Engineer: The target is the putative HTH-type transcriptional regulator YybR, from Actinomycetes.

Target sequence: MLVLAALTESDYRFNALRRRVDGVSERMLAQTLQTLERDGLIVRTVLETIPPKVEYSLTPLGREVGSRLTDLIELIEGSMPAVLEARAEHDAR

Starting minibinder: MTYEELYDEFFERNRGKSAREILREMAREVRRIMSPNPRAAEAAAAFIEEYAREVPPDEPPSSHKGELFLTIGFSILAYVHFFYPRYNQ

The two are predicted to dock like this:
Amino acid sequence: MLVLAALTESDYRFNALRRRVDGVSERMLAQTLQTLERDGLIVRTVLETIPPKVEYSLTPLGREVGSRLTDLIELIEGSMPAVLEARAEHDAR
Amino acid sequence: MTYEELYDEFFERNRGKSAREILREMAREVRRIMSPNPRAAEAAAAFIEEYAREVPPDEPPSSHKGELFLTIGFSILAYVHFFYPRYNQ
Repeated sequence: MLVLAALTESDYRFNALRRRVDGVSERMLAQTLQTLERDGLIVRTVLETIPPKVEYSLTPLGREVGSRLTDLIELIEGSMPAVLEARAEHDAR
Repeated sequence: MTYEELYDEFFERNRGKSAREILREMAREVRRIMSPNPRAAEAAAAFIEEYAREVPPDEPPSSHKGELFLTIGFSILAYVHFFYPRYNQ
């Protein structure tokens, strides 16, 4: 699942977001968040400085894009069991 | 291959093209990778092509609008390439 799609569900701190987004490494997630912040799709908010607590949330533009990405992901993931079944039957011939 | 290698190879292969042309190449690549799942392939490609239609035909990839749409398109391409493992393994 894409980072933007996860953030449409709620705001997340880094580790919670990493657990929500399957298969993403810590390095890749940090890189993605930096890019999304630079492009104006998310906001990084420092809630506390000691201990540091940081939260990520969508901008209005980020929410628009994230909503559309969520719809796409649901379509892709919802169609895969049938496709995998068909491929397995074909390959077994 | 790494995220950075995919990025560098893709944009090197497409240098000199407009943002719209690059988005269409992203859609084409997504179709190729997802060809075993044709319904999902078309949905992902159509999503990117919708952004291609919204960008002006000669918009440079380095402009603010170009960069924004290319970031969205490349995020989908990267998702398909790296985060689609349950379909590509």

Analyst: All structures and outcomes here are computed predictions, judged at the interface, rather than measurements.

Engineer: The first design changes the binder by Asn37→Asp + Lys65→Arg + Ser75→Gln. Asn37 rests on target Val83, Ser75 grazes target Leu2, and Lys65 has no steady partner. What happens?

Analyst: It outperforms the start in silico and becomes the incumbent. Asp37 keeps its contact and adds a hydrogen bond to target Ser79. Gln75 lies against target Leu2 and hydrogen-bonds to the backbone of Val3, while Arg65 stays unengaged. Glutamine's longer reach and the new polar bonds may both help, but the credit cannot be divided.

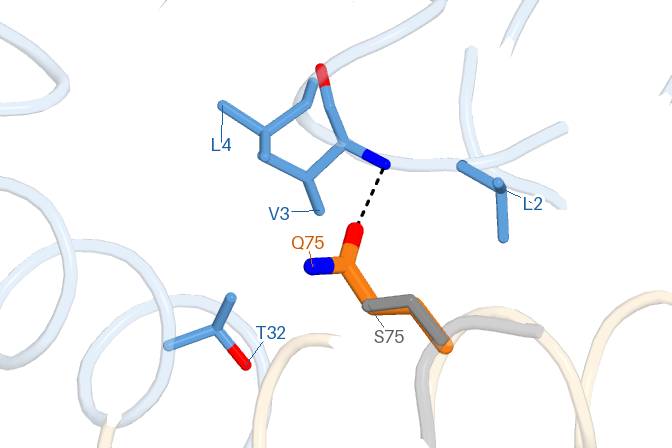
Ser75→Gln near target Leu2, Val3, Leu4 and Thr32, with the old side chain gray, the new one orange and target residues blue. Throughout, dashed lines are the polar contacts of just the one model drawn; the text counts only contacts that most of the models share.

Engineer: What about Tyr3→Leu + Met34→Ala + His64→Ala? Tyr3 covers target Gly23, Val24 and Met28, Met34 touches target Ile76, and His64 hydrogen-bonds to target Arg38.

Analyst: These are predicted to be tolerated, with no real change, so the incumbent stays. Leu3 covers the same patch, though a backbone hydrogen bond to target Gly23 goes. Ala34 loses its partner and Ala64 only brushes target Asp39. Binder Glu67 picks up target Thr35, which may offset the losses.

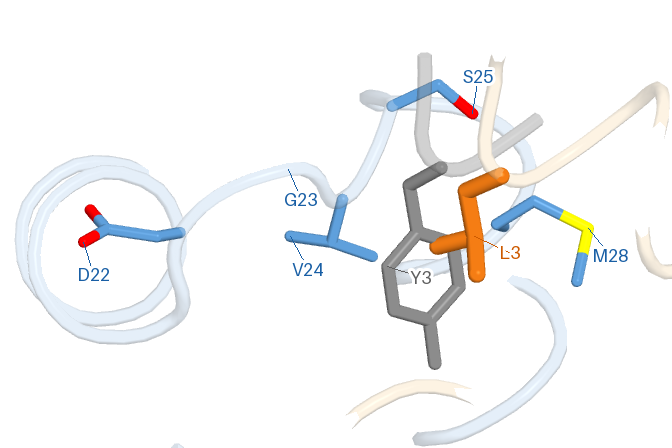
Tyr3→Leu beside target Gly23, Val24 and Met28.

Engineer: And Pro36→Glu + Tyr51→Met + His81→Phe? Only Tyr51 reaches the target, faintly, at Val65.

Analyst: The set is predicted to stabilize the complex and is carried forward. None of the new side chains makes a steady target contact. Elsewhere, binder Ala43, Thr71 and Ile72 now meet target Leu75, Thr32 and Leu69, respectively. The benefit may be indirect, through how the binder's helices settle.

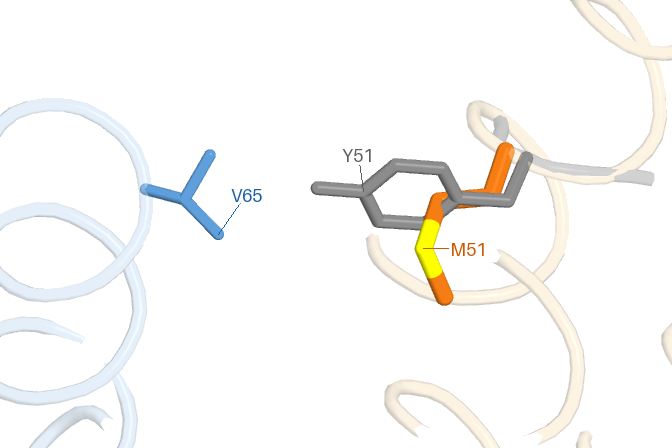
Tyr51→Met near target Val65.

Engineer: How does Leu6→Phe + Ser35→Pro + His64→Ser fare? His64 leans on target Arg38, and the others have no lasting target contact.

Analyst: It underperforms the incumbent badly in silico. Ser64 only skims target Arg38 and Asp39, and Phe6 and Pro35 find no partner. In the binder's fourth helix, Tyr84 gains target Ile76, but Gln75, Tyr79 and Phe83 lose target Leu2, Ile73 and Glu77. That suggests the helix has shifted.

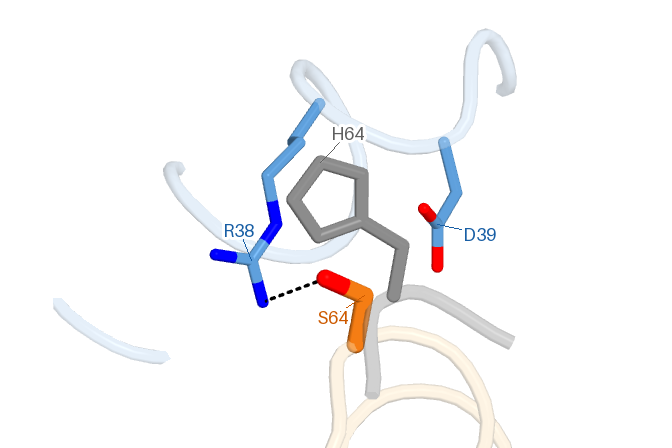
His64→Ser beside target Arg38 and Asp39.

Engineer: Suppose Ser35→Pro + His64→Ser comes with Val80→Ile instead. Val80 only just reaches target Ile76.

Analyst: That is predicted to destabilize the complex, though less severely. Ile80 now sits against target Ile76, while Ser64 again makes only glancing contact. Either shared swap could be responsible. Proline might constrain the binder's loop awkwardly, but nothing isolates it.

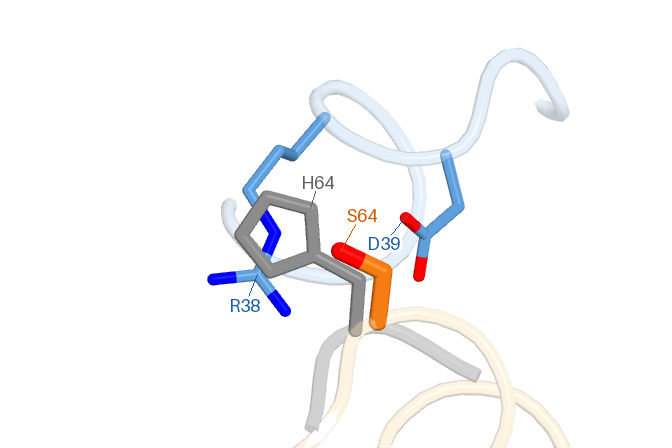
His64→Ser near target Arg38 and Asp39.

Engineer: Next is Ala43→Leu + Tyr87→Asp + Asn88→Val. Ala43 touches target Leu75, Tyr87 lies on target Met80, and Asn88 grazes that methionine too.

Analyst: The combination is predicted to be very damaging. Leu43 keeps its partner, but Asp87 and Val88 leave the target, and binder Ala40 loses target Ile76. New polar links from binder Asp8 and His64 to target Arg27 and Asp39 do not rescue it. A short, charged aspartate is probably poor cover for the greasy Met80.

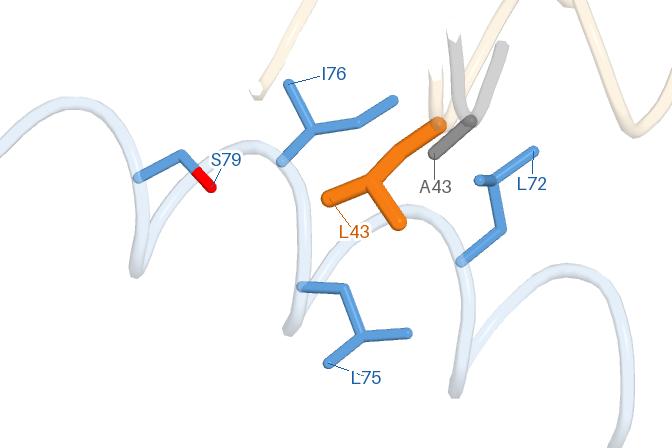
Ala43→Leu among target Leu72, Leu75, Ile76 and Ser79.

Engineer: What of Ala43→Leu + Glu67→Tyr + Leu68→Thr? Besides Ala43 on target Leu75, Glu67 forms a salt bridge with target Arg38, and Leu68 rests on target Asp39 and Leu41.

Analyst: It falls short of the incumbent in silico. Leu43 also reaches target Ile76, Tyr67 touches target Thr35 and hydrogen-bonds to Gln31, and Thr68 hydrogen-bonds to target Asp39. However, the salt bridge and the Leu41 contact are gone. The new bonds may not repay the loss of a charge pair and nonpolar packing.

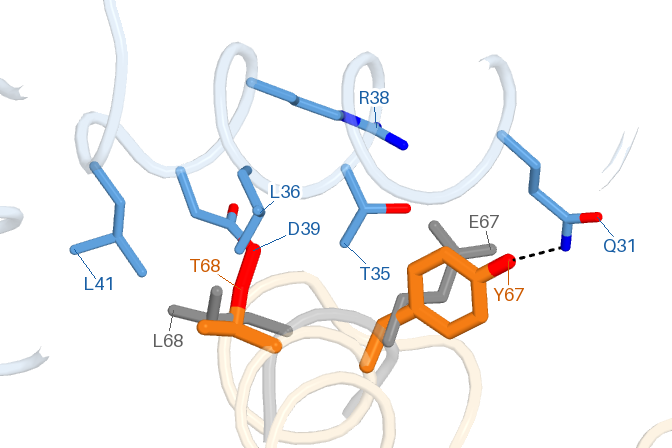
Leu68→Thr and Glu67→Tyr near target Gln31, Thr35, Arg38, Asp39 and Leu41.

Engineer: Consider Glu4→Gln + Met34→Ala + Phe47→Asp. Glu4 pairs with target Arg27 and touches Met28, Met34 meets target Ile76, and Phe47 spans target Arg68, Leu69 and Leu72.

Analyst: This is predicted to destabilize the complex strongly. Gln4 keeps target Met28 but loses the salt bridge, Ala34 loses contact, and Asp47 hardly reaches target Arg68 and Leu72. Met34→Ala was part of a tolerated set, so suspicion falls more on neutralizing Glu4 and on replacing a ring with a charge beside the target's leucines.

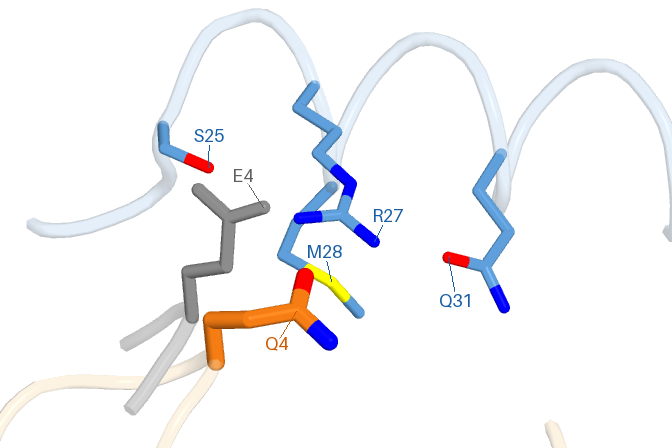
Glu4→Gln near target Ser25, Arg27 and Met28.

Engineer: Then Ala43→Lys + His64→Asp + Gln75→Thr? The old residues touch target Leu75, Arg38, and Leu2 and Val3, respectively.

Analyst: It underperforms by a wide margin in silico, and no reliable pose emerges, so any explanation is tentative. Lysine brings charge to a leucine, aspartate could repel target Asp39, and threonine may be too short for glutamine's backbone hydrogen bond.

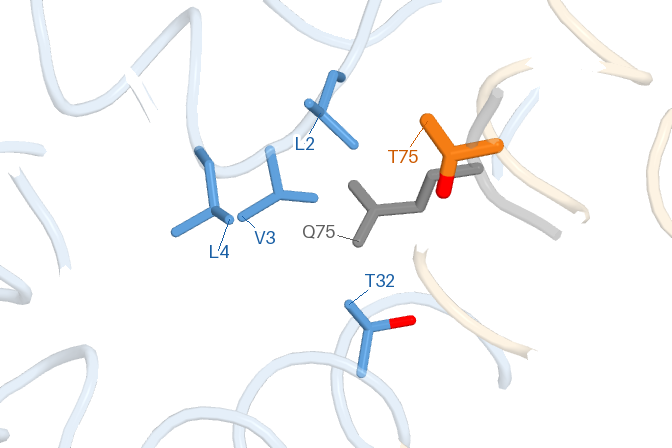
Gln75→Thr with target Leu2, Val3, Leu4 and Thr32.

Engineer: How about Phe47→Tyr + Ile72→Phe + Tyr87→Phe? Phe47 lies across target Arg68, Leu69 and Leu72, Ile72 also meets target Leu69, and Tyr87 covers target Met80.

Analyst: These are predicted to be highly damaging, and the binder's placement is too uncertain to read contacts. An extra hydroxyl and a bulkier ring might crowd the area around target Leu69, but that is conjecture.

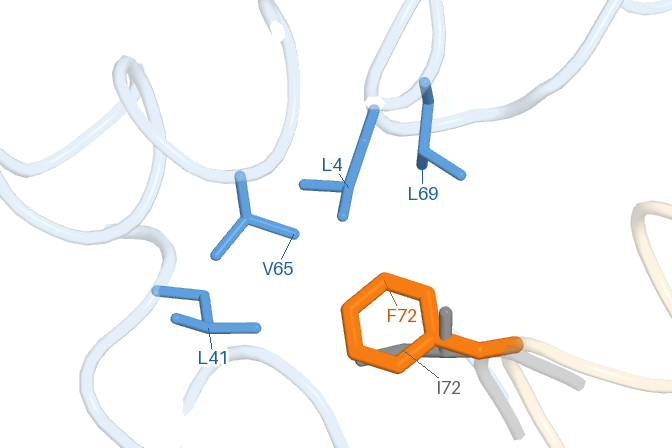
Ile72→Phe with target Leu4, Leu41, Val65 and Leu69.

Engineer: What does Arg39→Trp + Tyr84→Phe + Tyr87→Val do? Arg39 has no steady partner, and both tyrosines sit on target Met80.

Analyst: In silico, it lags far behind the incumbent. Trp39 lands on target Leu75 and Ser79, Phe84 and Val87 both retain target Met80, and binder Glu4 gains a hydrogen bond to target Ser25. The contacts do not explain the drop.

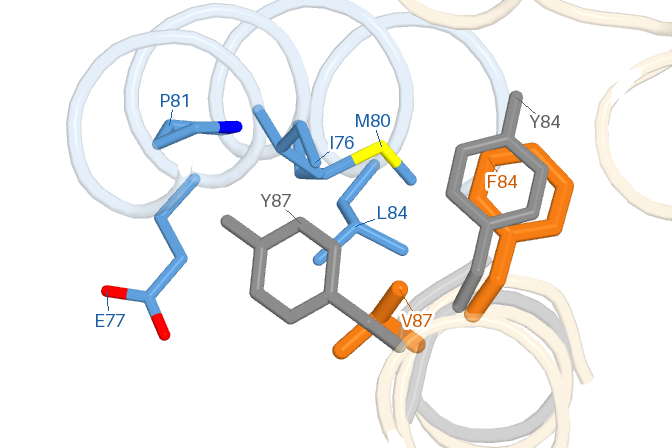
Tyr87→Val and Tyr84→Phe near target Ile76, Met80 and Leu84.

Engineer: And Ala44→Tyr + His64→Tyr + Leu68→Tyr? Ala44 faces target Leu72, His64 touches target Arg38, and Leu68 meets target Asp39 and Leu41.

Analyst: A large destabilization of the complex is predicted, with no trustworthy pose. Where alanine already touches the target, there is probably little room for a ring, though the other tyrosines could also interfere.

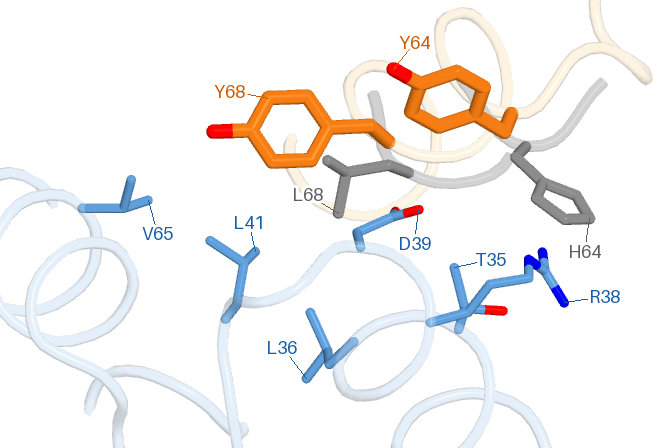
Leu68→Tyr and His64→Tyr with target Arg38, Asp39 and Leu41.

Engineer: Take Glu4→Asp + Gln75→Phe + Phe83→Leu. Glu4 pairs with target Arg27, Gln75 touches target Leu2 and bonds to the Val3 backbone, and Phe83 rests on target Glu77.

Analyst: The design underperforms sharply in silico. Asp4 preserves the salt bridge. Phe75 spreads over target Met1, Leu2, Leu69 and Ile73, but its ring cannot make the hydrogen bond. Leu83 merely grazes target Met80, and binder Thr71 loses target Thr32. Broader nonpolar contact apparently fails to make up for these losses.

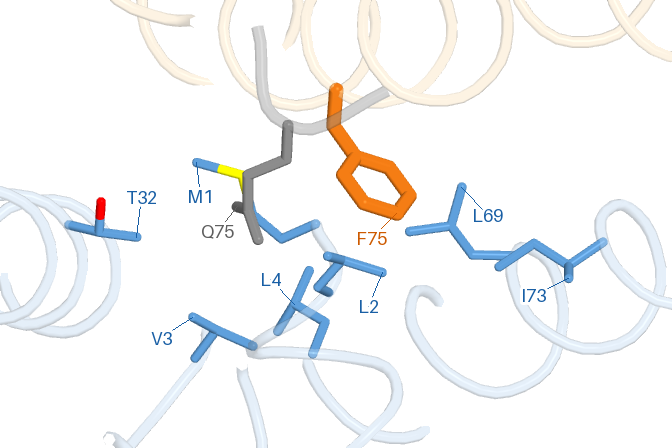
Gln75→Phe among target Met1, Leu2, Val3, Leu69 and Ile73.

Engineer: What happens with Tyr7→Thr + Phe83→Lys + Tyr87→Val? These touch target Met28, Glu77 and Met80, respectively.

Analyst: They are predicted to be damaging. Thr7 keeps its partner, and Lys83 forms a salt bridge with target Glu77 while touching Met80. Val87 loses contact, as does binder Ala43 with target Leu75. A charge pair that is probably exposed to water may be worth less than the aromatic surface removed.

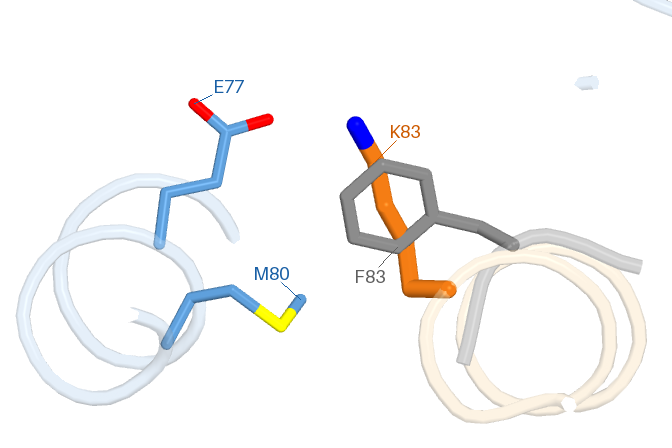
Phe83→Lys beside target Glu77 and Met80.

Engineer: Now Tyr3→Met + Ala44→Ile + Ile72→Met. Tyr3 covers target Gly23, Val24 and Met28, Ala44 faces target Leu72, and Ile72 meets target Leu69.

Analyst: This is predicted to destabilize the complex greatly, leaving the pose unresolved. Both enlargements of Ala44 coincide with that result, which fits a tight space against target Leu72. So do both replacements of binder Ile72, however, so the cause stays open.

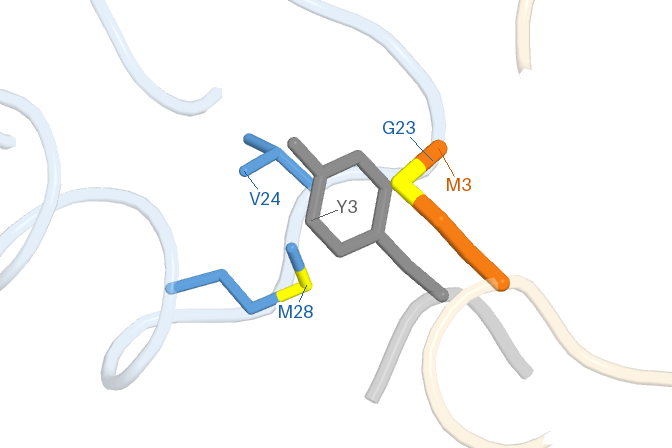
Tyr3→Met with target Gly23, Val24 and Met28.

Engineer: How does Glu4→Ala + Asp37→Leu + Phe47→Met compare? Glu4 pairs with target Arg27, Asp37 now only skims target Ser79, Met80 and Val83, and Phe47 spans target Arg68, Leu69 and Leu72.

Analyst: It underperforms the incumbent in silico. Leu37 settles on target Ser79 and Met80, but Ala4 gives up the salt bridge and Met47 misses target Leu69. Those losses plausibly outweigh the gain, with flexible methionine only partly replacing the ring.

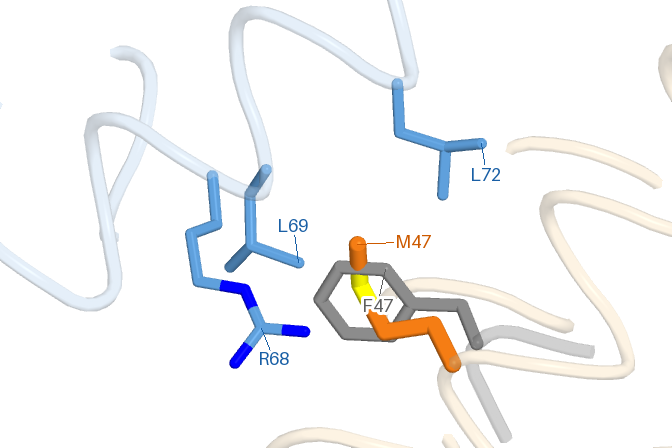
Phe47→Met against target Arg68, Leu69 and Leu72.

Engineer: And Tyr3→Met + Gln75→Leu + Tyr87→Ile? The tyrosines cover the target's Met28 patch and Met80, and Gln75 bonds to the backbone of target Val3.

Analyst: The swaps are predicted to be severely damaging, and no dependable pose is found. Leucine lacks glutamine's amide, as do threonine and phenylalanine, so the missing hydrogen bond is a consistent suspect. Both tyrosine rings also go, which prevents assigning blame.

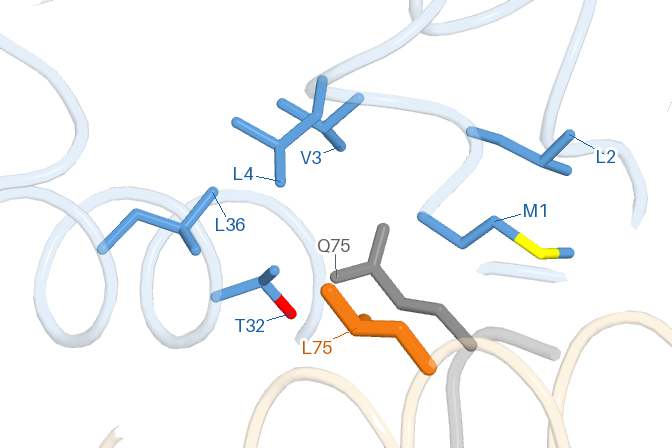
Gln75→Leu with target Met1, Leu2, Val3 and Leu4.

Engineer: What about Ile22→Lys + His64→Ser + Pro85→Gln? His64 leans on target Arg38, while Ile22 and Pro85 have no steady target contact.

Analyst: It outperforms the incumbent by a wide margin in silico and replaces it. Ser64 hydrogen-bonds to target Asp39, while Lys22 and Gln85 stay off the target. Binder Glu36, Tyr79 and Phe83 gain target Val83, Glu77 and Ile76, although binder Ala43 and Ile72 lose their contacts. Ser64 also appeared in losing designs, without that bond, so context seems to matter. Removing a proline may let the fourth helix seat better, but no swap is isolated.

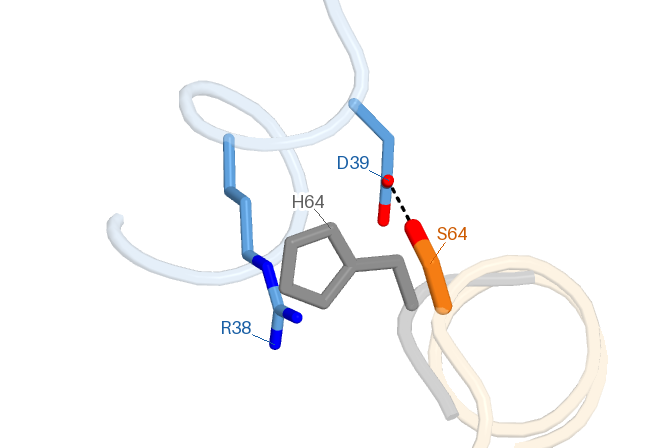
His64→Ser next to target Arg38 and Asp39.

Engineer: From there, what does Tyr3→Pro + Ile76→Gly + Ala78→Leu give? Tyr3 covers target Gly23, Val24 and Met28, binder Ile76 sits on target Leu69 and Leu72, and Ala78 has no steady partner.

Analyst: A large loss of stability is predicted for the complex. Pro3 misses target Val24, Gly76 only brushes target Leu2, and Leu78 scarcely reaches target Val24 and Met28. Binder Glu4 and Tyr7 lose their polar links to target Arg27 and Gln31. Glycine probably leaves a hydrophobic gap, and both glycine and proline can disturb helices.

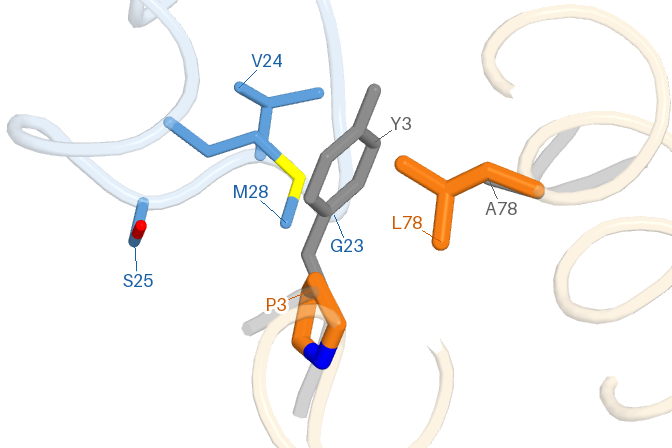
Tyr3→Pro and Ala78→Leu near target Gly23, Val24 and Met28.

Engineer: Which design is best overall?

Analyst: The one carrying Ile22→Lys + Pro36→Glu + Asn37→Asp + Tyr51→Met + His64→Ser + Lys65→Arg + Ser75→Gln + His81→Phe + Pro85→Gln. It far outperforms the start in silico, and its interface is predicted with confidence.

Final sequence: MTYEELYDEFFERNRGKSAREKLREMAREVRRIMSEDPRAAEAAAAFIEEMAREVPPDEPPSSSRGELFLTIGFQILAYVFFFYQRYNQ

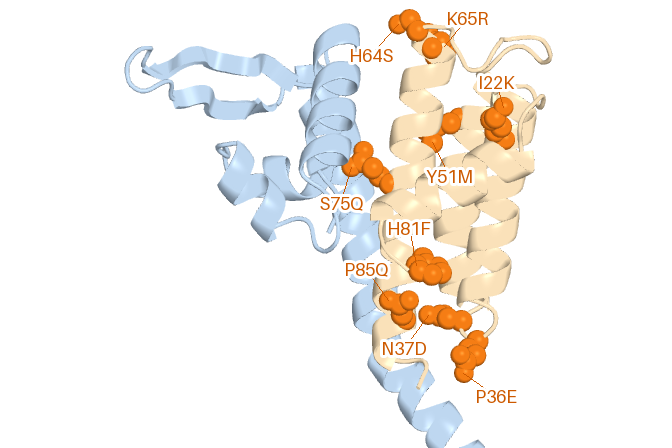
The whole final complex, with the target pale blue, the binder pale orange and side chains that differ from the start as orange spheres.

Engineer: So what does this target want from a binder?

Analyst: The predictions favor nonpolar cover along the target's Leu69, Leu72, Ile76 and Met80. The binder supplies it with Phe47 and Ile76, small alanines at 40 and 44, and the rings of Tyr79, Phe83, Tyr84 and Tyr87. Binder Tyr3 and Tyr7 cover target Met28, and binder Leu68 covers target Leu41.

Around these they favor well-matched polar groups. Binder Glu4, Glu36, Glu50 and Glu67 pair with target Arg27, Arg87, Arg68 and Arg38, respectively. Binder Gln75 hydrogen-bonds to the target's Val3 backbone, Ser64 to target Asp39, and Asp37 to target Ser79.

They disfavor bulk at binder position 44, charge or glycine facing the hydrophobic stretch, removal of the acids at 4 and 67, and replacement of Gln75 or Tyr87. Since the swaps always come in groups, each preference is an inference, and added contact alone is no guarantee of stronger predicted binding.